Q: What stands out on this target's surface is an exposed tryptophan with a phenylalanine close by. The target is a nuclear transport factor 2 family protein from Capnocytophaga, and the binder is an 86-residue minibinder.
Target sequence: MKELLVTYYKGFAQKANWEQTLDEDFVFIMNDGEPLLGKQAYVKMCRNFCKNYQTMRVNQTIIEGDNAFVLGNYDWILPDGSTQSGNVAEIWKAENGLLKELKIYFHQ
Starting binder, the first template: SPLRRALAQAYEQRVTRLAKKISETDDGEKRRRWRRELSKSIRLFYEVGGGLALFMVAAYLSAYDDIDYDALDLPPEIIAYLKSFA

Computed backbone of the complex, before any changes:
């Protein structure tokens, strides 16, 4: 788990090599909403999302076996062009040496 | 407010479900109907959840190719905001 997350977040910041940490059947869930199924859909969302000044800062990571909790901050742009920040919690699962699931929770 | 949070969760879940349905259908009549429902759900989610809600909608919709933002019944400035993530 630790090595996967280090590769993911480092690669995400560098915009390279983070995608290979993800399982082909990766599942993304935001705020307990409808799951976004598949690695390709998740990668597309992340690449589009990053076009508009997304910043994620990791503050804490807790790893227990194949599960991890990550606490951090996101910045986002409002319709009026102003920027706000908020806390985010991420729950990761790994399987067979790859990241299998991300649940993300935004809190303002 | 527990009621406001419950409504926000319900509208968020409806938005994400409708986006998936629109992307998965080849039926033009269903797609048009679901776009109208999606537009209503986005407006309600934004009303209850504010800027964070709209940001989450923008992020989620950007995963799909078939949304056709200009066909949504939303104010032009909201459509422009959503498209900026696509």
């Amino acid at each position: 788990m630790k090595e996967l997350l280090v590769t993911y977040y480092k690669g995400f910041a560098q915009k390279a090599n983070w995608e290979q940490t993800l399982d082909e059947d990766f599942v993304f869930i935001m705020n307990d909403g409808e799951p976004l199924l598949g690695k390709q859909a998740y990668v597309k969302m992340c690449r589009n999302f990053c076009k508009n000044y997304q910043t994620m800062r990791v503050n804490q990571t807790i790893i227990e076996g194949d599960n991890a909790f990550v606490l951090g901050n996101y910045d986002w742009i409002l319709p009026d062009g102003s920027t706000q920040s908020g806390n985010v919690a991420e729950i990761w699962k790994a399987e067979n040496g790859l990241l299998k699931e991300l649940k993300i929770y935004f809190h303002q | 407010s527990p009621l406001r949070r419950a409504l926000a969760q319900a509208y968020e879940q409806r938005v994400t479900r409708l986006a998936k349905k629109i992307s998965e259908t080849d039926d033009g009549e269903k797609r048009r109907r679901w776009r109208r429902e999606l537009s209503k759900s986005i407006r309600l989610f934004y009303e209850v959840g504010g800027g964070l809600a709209l940001f989450m909608v923008a992020a989620y919709l950007s995963a799909y190719d078939d949304i056709d933002y200009d066909a949504l019944d939303l104010p032009p400035e909201i459509i422009a905001y959503l498209k900026s993530f696509a």
Where does that tryptophan sit, and what meets it?

A: It is the target's W76, on a strand. The binder's helix 3 supplies L52 and F55 against W76 and the target's F106. Around this greasy centre, the binder's K20 pairs with the target's E34, its D65 pairs with the target's K44, and its Y81 on helix 4 covers the target's I77, L78 and P79. Binding effects here are predictions, scored on interfaces that a model generated; nothing is measured.

Q: Start at the loop after helix 3. What does the mutant Y64W do?

A: It is predicted to be neutral, so the template stays as it is. Y64 packs against the target's L36, and W64 does the same. One large aromatic replaces another, which probably explains the small effect. A few contacts shift elsewhere: F55 gains the target's Y53 but loses F106.

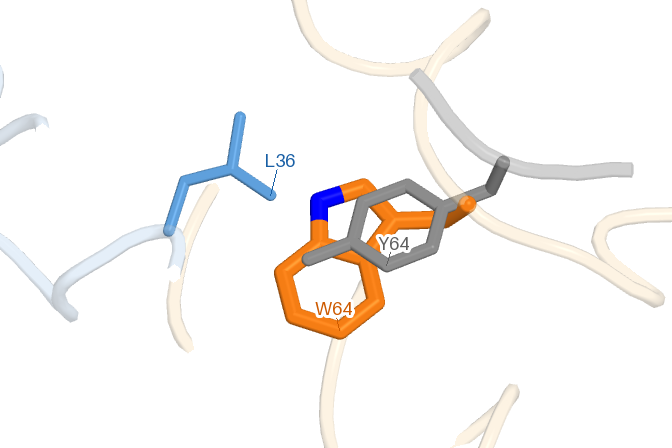
Y64W beside the target's L36, with the old side chain gray, the new one orange and the target's residues blue. Throughout, dashed lines are the polar contacts of just the one model drawn; the text counts only contacts that most of the models share.

Q: Now the middle of helix 3: F55D?

A: This mutant ranks worse, and F55 stays. In the template, F55 lies against the target's F49, W76 and F106. With D55 the model offers no binding arrangement it trusts, so no new contacts can be read. The likely reason is that a small, charged side chain is a poor match for three aromatic ones.

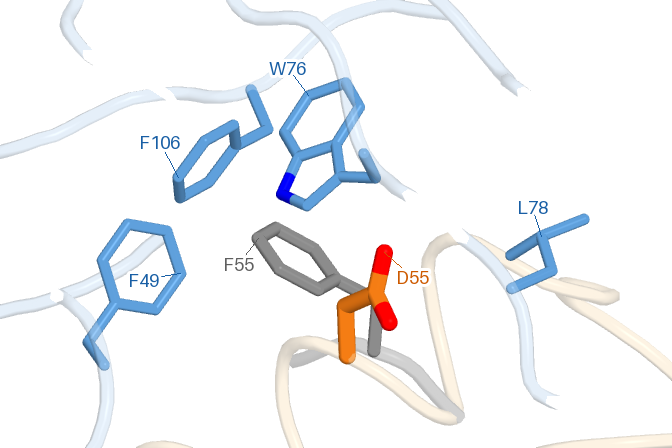
F55D near the target's F49, W76, L78 and F106.

Q: Next, a pair on two helices: K20E/Y81M. How does it fare?

A: Predicted affinity falls, and neither replacement is kept. K20 on helix 1 forms a salt bridge with the target's E34. Y81 on helix 4 hydrogen-bonds to the backbone of the target's I77 and packs on I77, L78 and P79. The mutant's interface is not modelled reliably. E20 would set a negative charge against E34, a plausible cause, though the pair can't show how much M81 contributes.

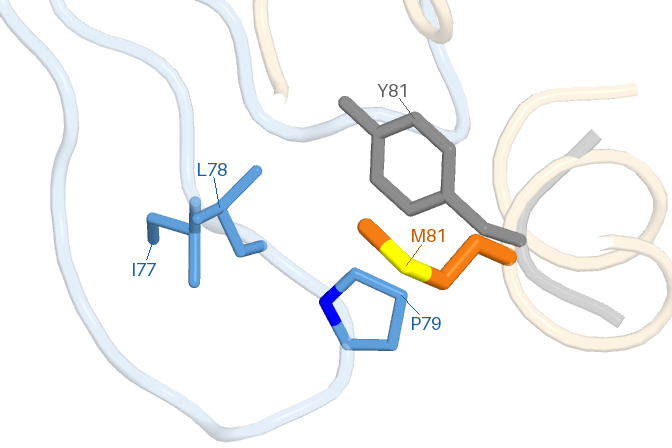
Y81M near the target's I77, L78 and P79.

Q: And T16R/F85Y, again on helices 1 and 4?

A: It is computed to be unfavorable, so the template is unchanged. T16 hydrogen-bonds to the backbone of the target's E34, while F85 packs on the target's F49 and N52. No dependable interface is predicted for the mutant. An arginine near an acidic residue might seem welcome, so the contacts don't explain the result, and the blame can't be divided.

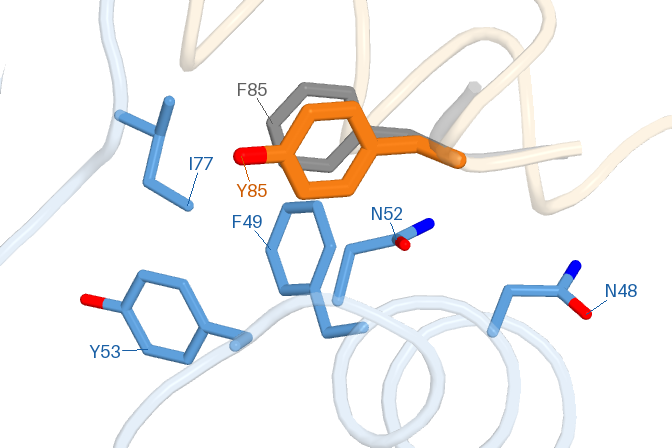
F85Y near the target's N48, F49, N52, Y53 and I77.

Q: Back to helix 3 for L52F/A59L. What changes?

A: The ranking hardly moves, and the template keeps L52 and A59. F52 holds the same target residues as L52: W76, F106 and Q108. L59 reaches further than A59, adding the target's M30 and M45 to F49. Against that, Y60 switches its hydrogen bond from the backbone of the target's E34 to that of M30, and F85 no longer packs on F49. Gains and losses may roughly cancel.

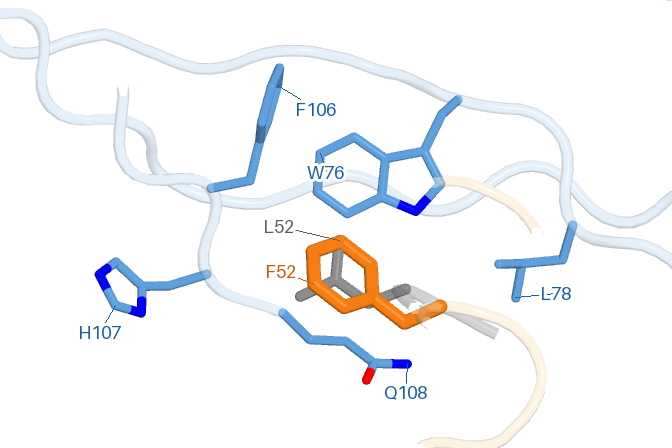
L52F near the target's W76, L78, F106, H107 and Q108.

Q: What of D65L/Y81R, which joins the loop after helix 3 to helix 4?

A: This one ranks worse and is dropped. D65 forms a salt bridge with the target's K44, and Y81 makes the hydrogen bond and packing already described. The model finds no convincing placement for the mutant. Uncharged L65 cannot pair with K44, which probably hurts, but R81 changes at the same time.

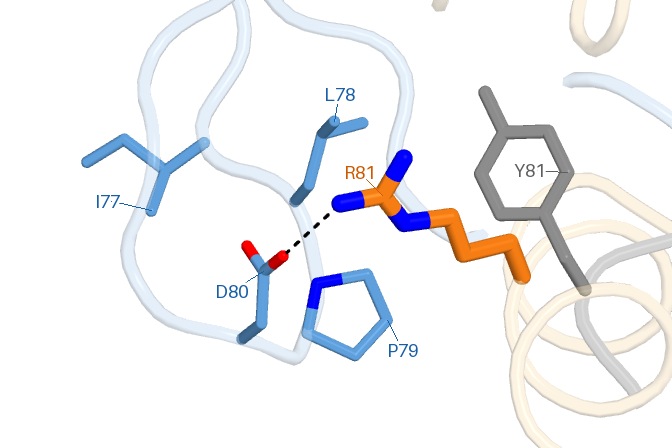
Y81R near the target's I77, L78, P79 and D80.

Q: Then S62V/A86L, on helix 3 and at the chain's end?

A: The mutant is predicted to be deleterious, so S62 and A86 remain. Both residues use their own backbones to hydrogen-bond to the target, S62 to N48 and A86 to K51, and S62 also packs on N48. The modelled mutant gives no interface worth reading. Both new side chains are bulkier, so crowding is possible, but neither is tested alone.

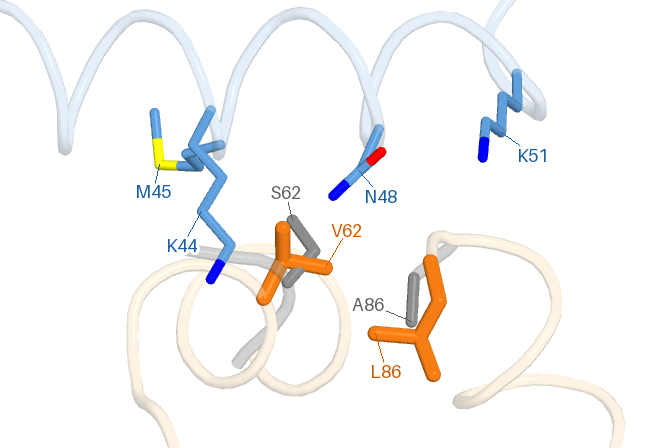
S62V and A86L near the target's K44, M45, N48 and K51.

Q: A triple next: R17Q/A59Q/S62T. Is it any different from the template?

A: Yes, predicted affinity falls, and the template stands. R17 on helix 1 only grazes the target's E34. A59 packs on the target's F49, and S62 meets N48. No credible interface emerges for the mutant. Q59 puts a polar group against the aromatic F49, perhaps the poorest match of the three, though that is only an inference.

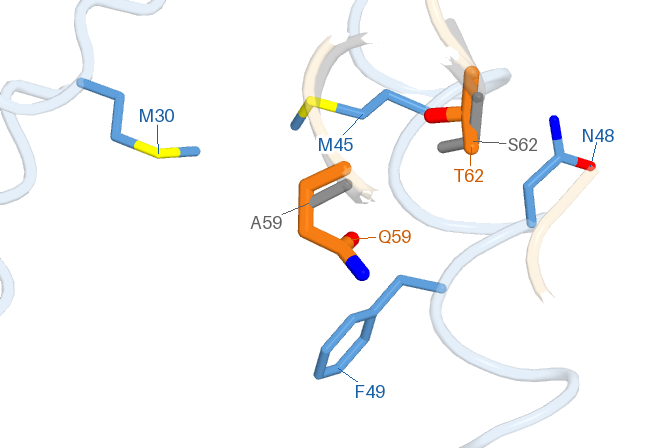
S62T and A59Q near the target's M30, M45, N48 and F49.

Q: How about R17A/A63F/Y81R?

A: It ranks worse, and nothing is carried forward. A63 on helix 3 is a small residue tucked against the target's L36 and M45. F63 is far larger and may not fit there. Y81R removes a tyrosine that both packs and hydrogen-bonds, so the loss has more than one possible source. Again the predicted arrangement is too uncertain to supply new contacts.

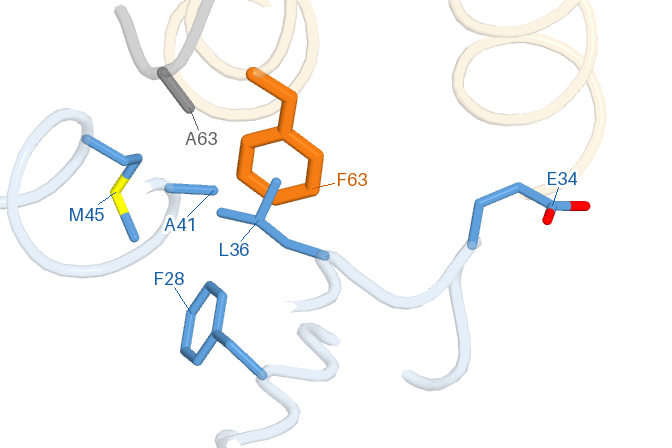
A63F near the target's F28, E34, L36, A41 and M45.

Q: Consider M56K/L61I, both on helix 3.

A: It is predicted to be neutral, and the template keeps M56 and L61. K56 still packs on the target's M30 and F106, as M56 does, presumably through the long carbon part of its chain. Position 61 has no steady target contact either way. Elsewhere, S62 gains a side-chain hydrogen bond to the target's N48, while Y81 stops packing on I77.

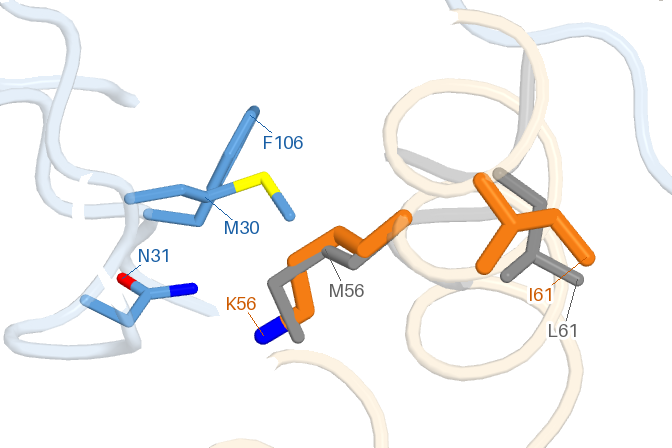
M56K and L61I near the target's M30, N31 and F106.

Q: And M56R/A59L, on the same helix?

A: Predicted affinity rises, and both replacements enter the template. R56 packs on the target's M30 and F106, as M56 does, and adds N31. L59 packs on the target's M45 as well as F49. F55 also picks up the target's Y53, though E12 loses its hydrogen bond to N31. Longer side chains covering more of the target is a reasonable explanation, but the pair doesn't say which one matters more.

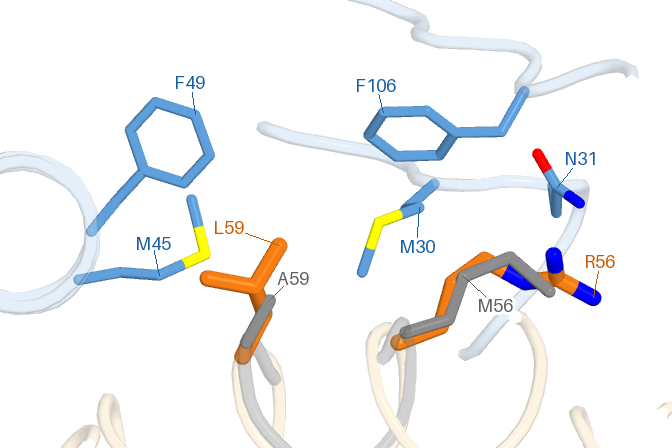
M56R and A59L near the target's M30, N31, M45, F49 and F106.

Q: On this new template, what does A63I do alone?

A: It is computed to be unfavorable, so A63 stays. I63 touches the same two target residues, L36 and M45, but its neighbours lose ground: F55 leaves the target's Y53, L59 leaves M45 and Y64 leaves L36. The extra bulk probably pushes the surroundings out of place. A new hydrogen bond from S62 to the target's N48 doesn't make up for it.

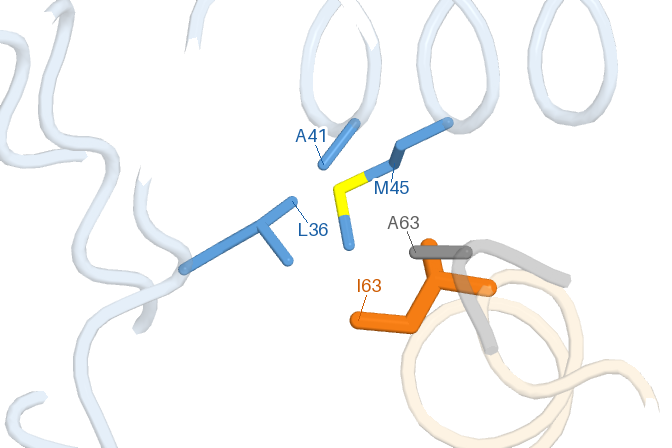
A63I near the target's L36, A41 and M45.

Q: Now R31K/F45L/L72M: two residues on helix 2 and one in a loop.

A: The mutant is predicted to be advantageous, and all three replacements join the template. None of these positions has a steady target contact, before or after, and no contact elsewhere changes. The interface therefore doesn't explain the gain. An effect on the binder's own folding is possible, but nothing here shows it.

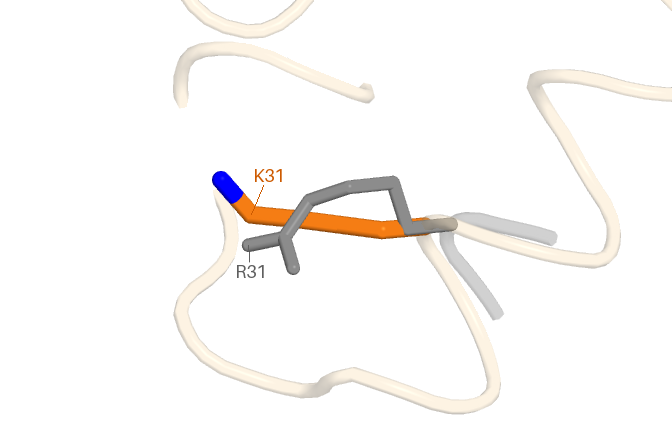
R31K, with no target residue close enough to be drawn.

Q: What about F55M/S62W/S84N?

A: It ranks far worse, and the template is unchanged. M55 keeps the target's W76 and gains L78, but gives up F49, Y53 and F106. W62 adds packing on the target's K44 but loses the backbone hydrogen bond to N48. N84 gains a hydrogen bond to the backbone of I77, while Y81 loses its own there. Losing an aromatic ring at 55 is a likely part of the damage, not a proven one.

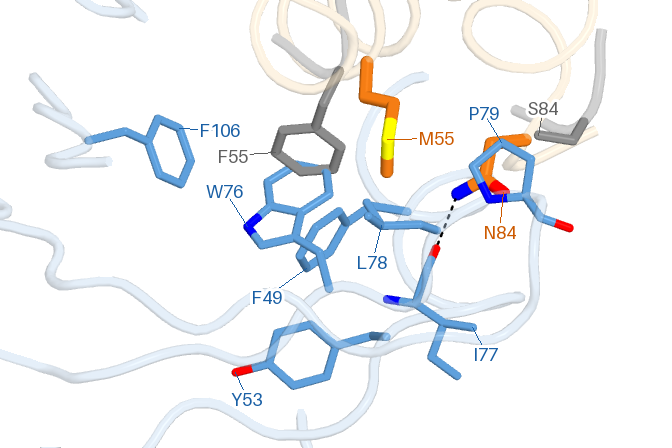
F55M and S84N near the target's F49, Y53, W76, I77, L78, P79 and F106.

Q: And L59F/A63E/D65V?

A: Predicted affinity falls by a large margin, and all three are left out. In the template, L59 packs on the target's M45 and F49, A63 on L36, and D65 pairs with K44. The model reaches no settled interface for the mutant. E63 would place a charge beside greasy L36, and V65 can't pair with K44; either could contribute.

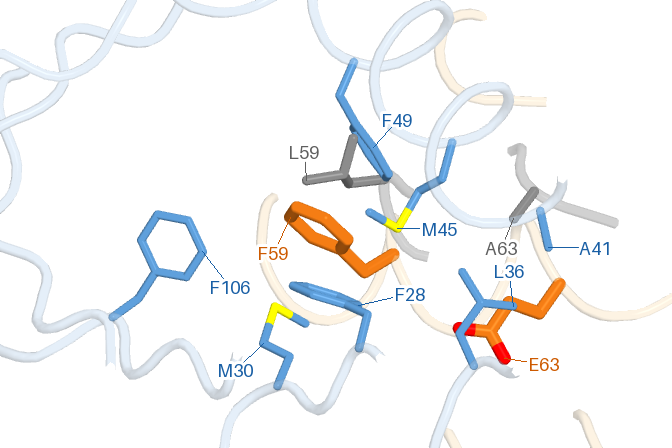
L59F and A63E near the target's F28, M30, L36, A41, M45, F49 and F106.

Q: Y60R/F85Y, then, on helices 3 and 4?

A: It is predicted to be strongly damaging, and the template keeps Y60 and F85. R60 still hydrogen-bonds to the backbone of the target's E34 but no longer packs on M30. Y85 hydrogen-bonds to the backbone of I77, but drops its packing on Y53 and its backbone bond to N48. K20 also loses its salt bridge with E34, perhaps because R60 brings a second positive charge nearby.

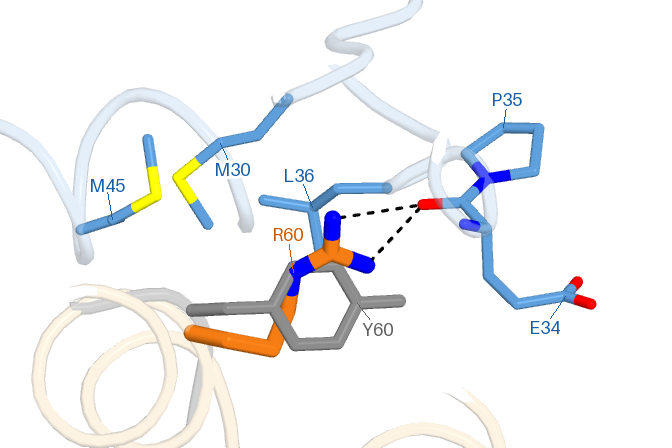
Y60R near the target's M30, E34, P35, L36 and M45.

Q: On helix 1, what does E12W do by itself?

A: It ranks far better, and W12 enters the template. E12 makes only slight contact with the target's M30 and N31. W12 hydrogen-bonds to the backbone of both and packs on M30, N31 and G33. Nearby, Q9 gains a hydrogen bond to the backbone of N31. A broad aromatic side chain in place of a small charged one is the likely reason, and since this is a single replacement, the gain belongs to it.

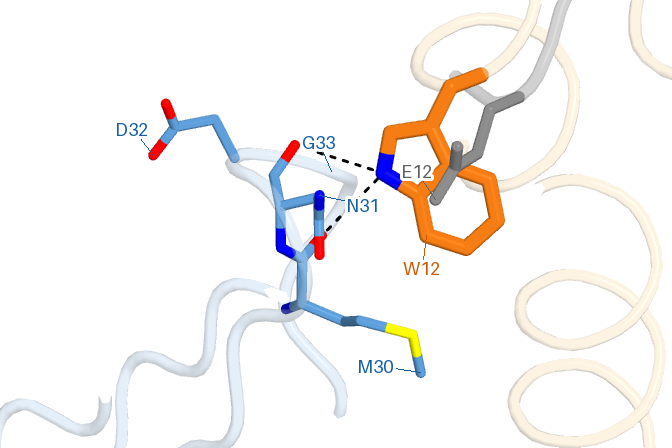
E12W near the target's M30, N31, D32 and G33.

Q: With W12 in place, how does L54I/Y81L compare?

A: Worse, by prediction, so both replacements are dropped. L54 on helix 3 packs on the target's P79, but I54 has no steady target contact. L81 still packs on P79 but loses L78 and the hydrogen bond to the backbone of I77, which a leucine side chain can't make. F85 gains the target's F49 and N52, evidently not enough.

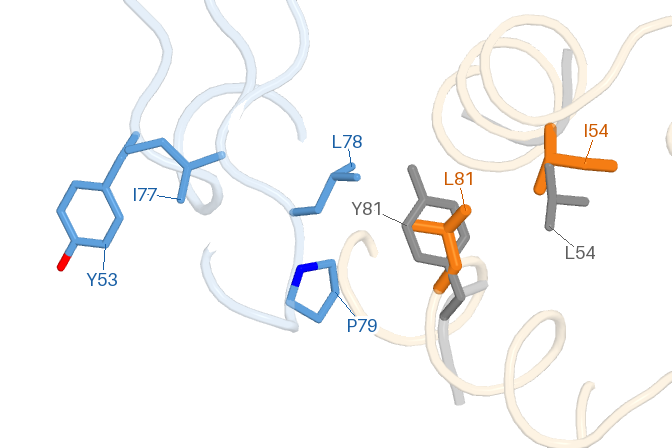
Y81L and L54I near the target's Y53, I77, L78 and P79.

Q: And R17Y/Y60E/Y64K?

A: It is computed to be highly unfavorable, and the template stands. Y17 grazes the target's E34 just as R17 does. E60 loses the hydrogen bond to E34's backbone and most of its contact with M30, while K64 barely meets L36. Swapping two aromatic residues for charged ones probably weakens this edge, though the three changes can't be separated.

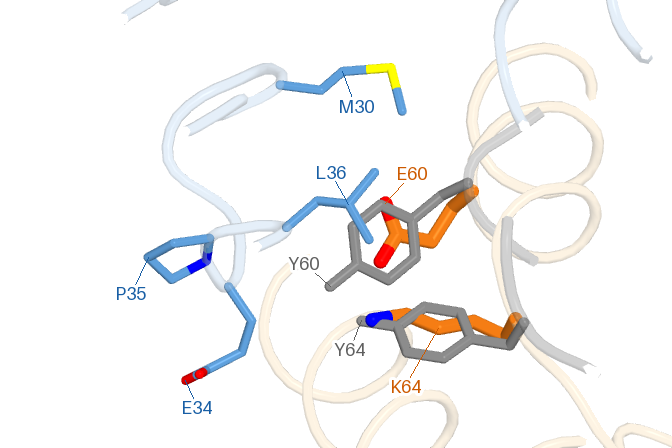
Y60E and Y64K near the target's M30, E34, P35 and L36.

Q: Which design ranks best overall?

A: The template with E12W, R31K, F45L, M56R, A59L and L72M, which is predicted to bind far better than the starting binder. Whether it binds in reality is unknown.
Final binder: SPLRRALAQAYWQRVTRLAKKISETDDGEKKRRWRRELSKSIRLLYEVGGGLALFRVALYLSAYDDIDYDAMDLPPEIIAYLKSFA

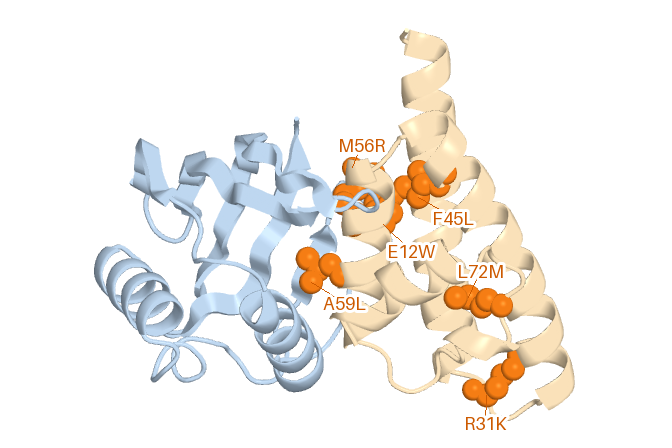
The whole final complex, with the target pale blue, the binder pale orange and the side chains that differ from the start as orange spheres.

Q: So what does this target want from a binder?

A: The predictions favor a greasy, aromatic centre on helix 3. F55 faces the target's F49, Y53, W76 and F106; an acid there ranks worse on its own, and methionine does badly in company. L52 serves beside it, and phenylalanine seems tolerated there. On helix 1, position 12 favors tryptophan over glutamate, the clearest single gain. Position 56 accepts long side chains, with arginine part of a winning pair and lysine part of a neutral one. Leucine at 59 appears in one neutral and one better mutant, so its own value is unsettled.

Position 63 favors a small alanine: isoleucine alone ranks worse, and phenylalanine and glutamate sit in losing combinations. Y81 is best left as a tyrosine that packs and hydrogen-bonds; methionine, arginine and leucine all appear in losing mutants, though never alone. The same caution covers Y60, S62 and F85. At 64, an aromatic side chain looks sufficient.

Charges should complement the target: K20 toward E34 and D65 toward K44. Avoid reversing or removing them, placing charge against the greasy centre, or adding bulk at 63. Finally, R31K/F45L/L72M is a reminder that a predicted gain can come from positions that never touch the target, for reasons the contacts don't reveal.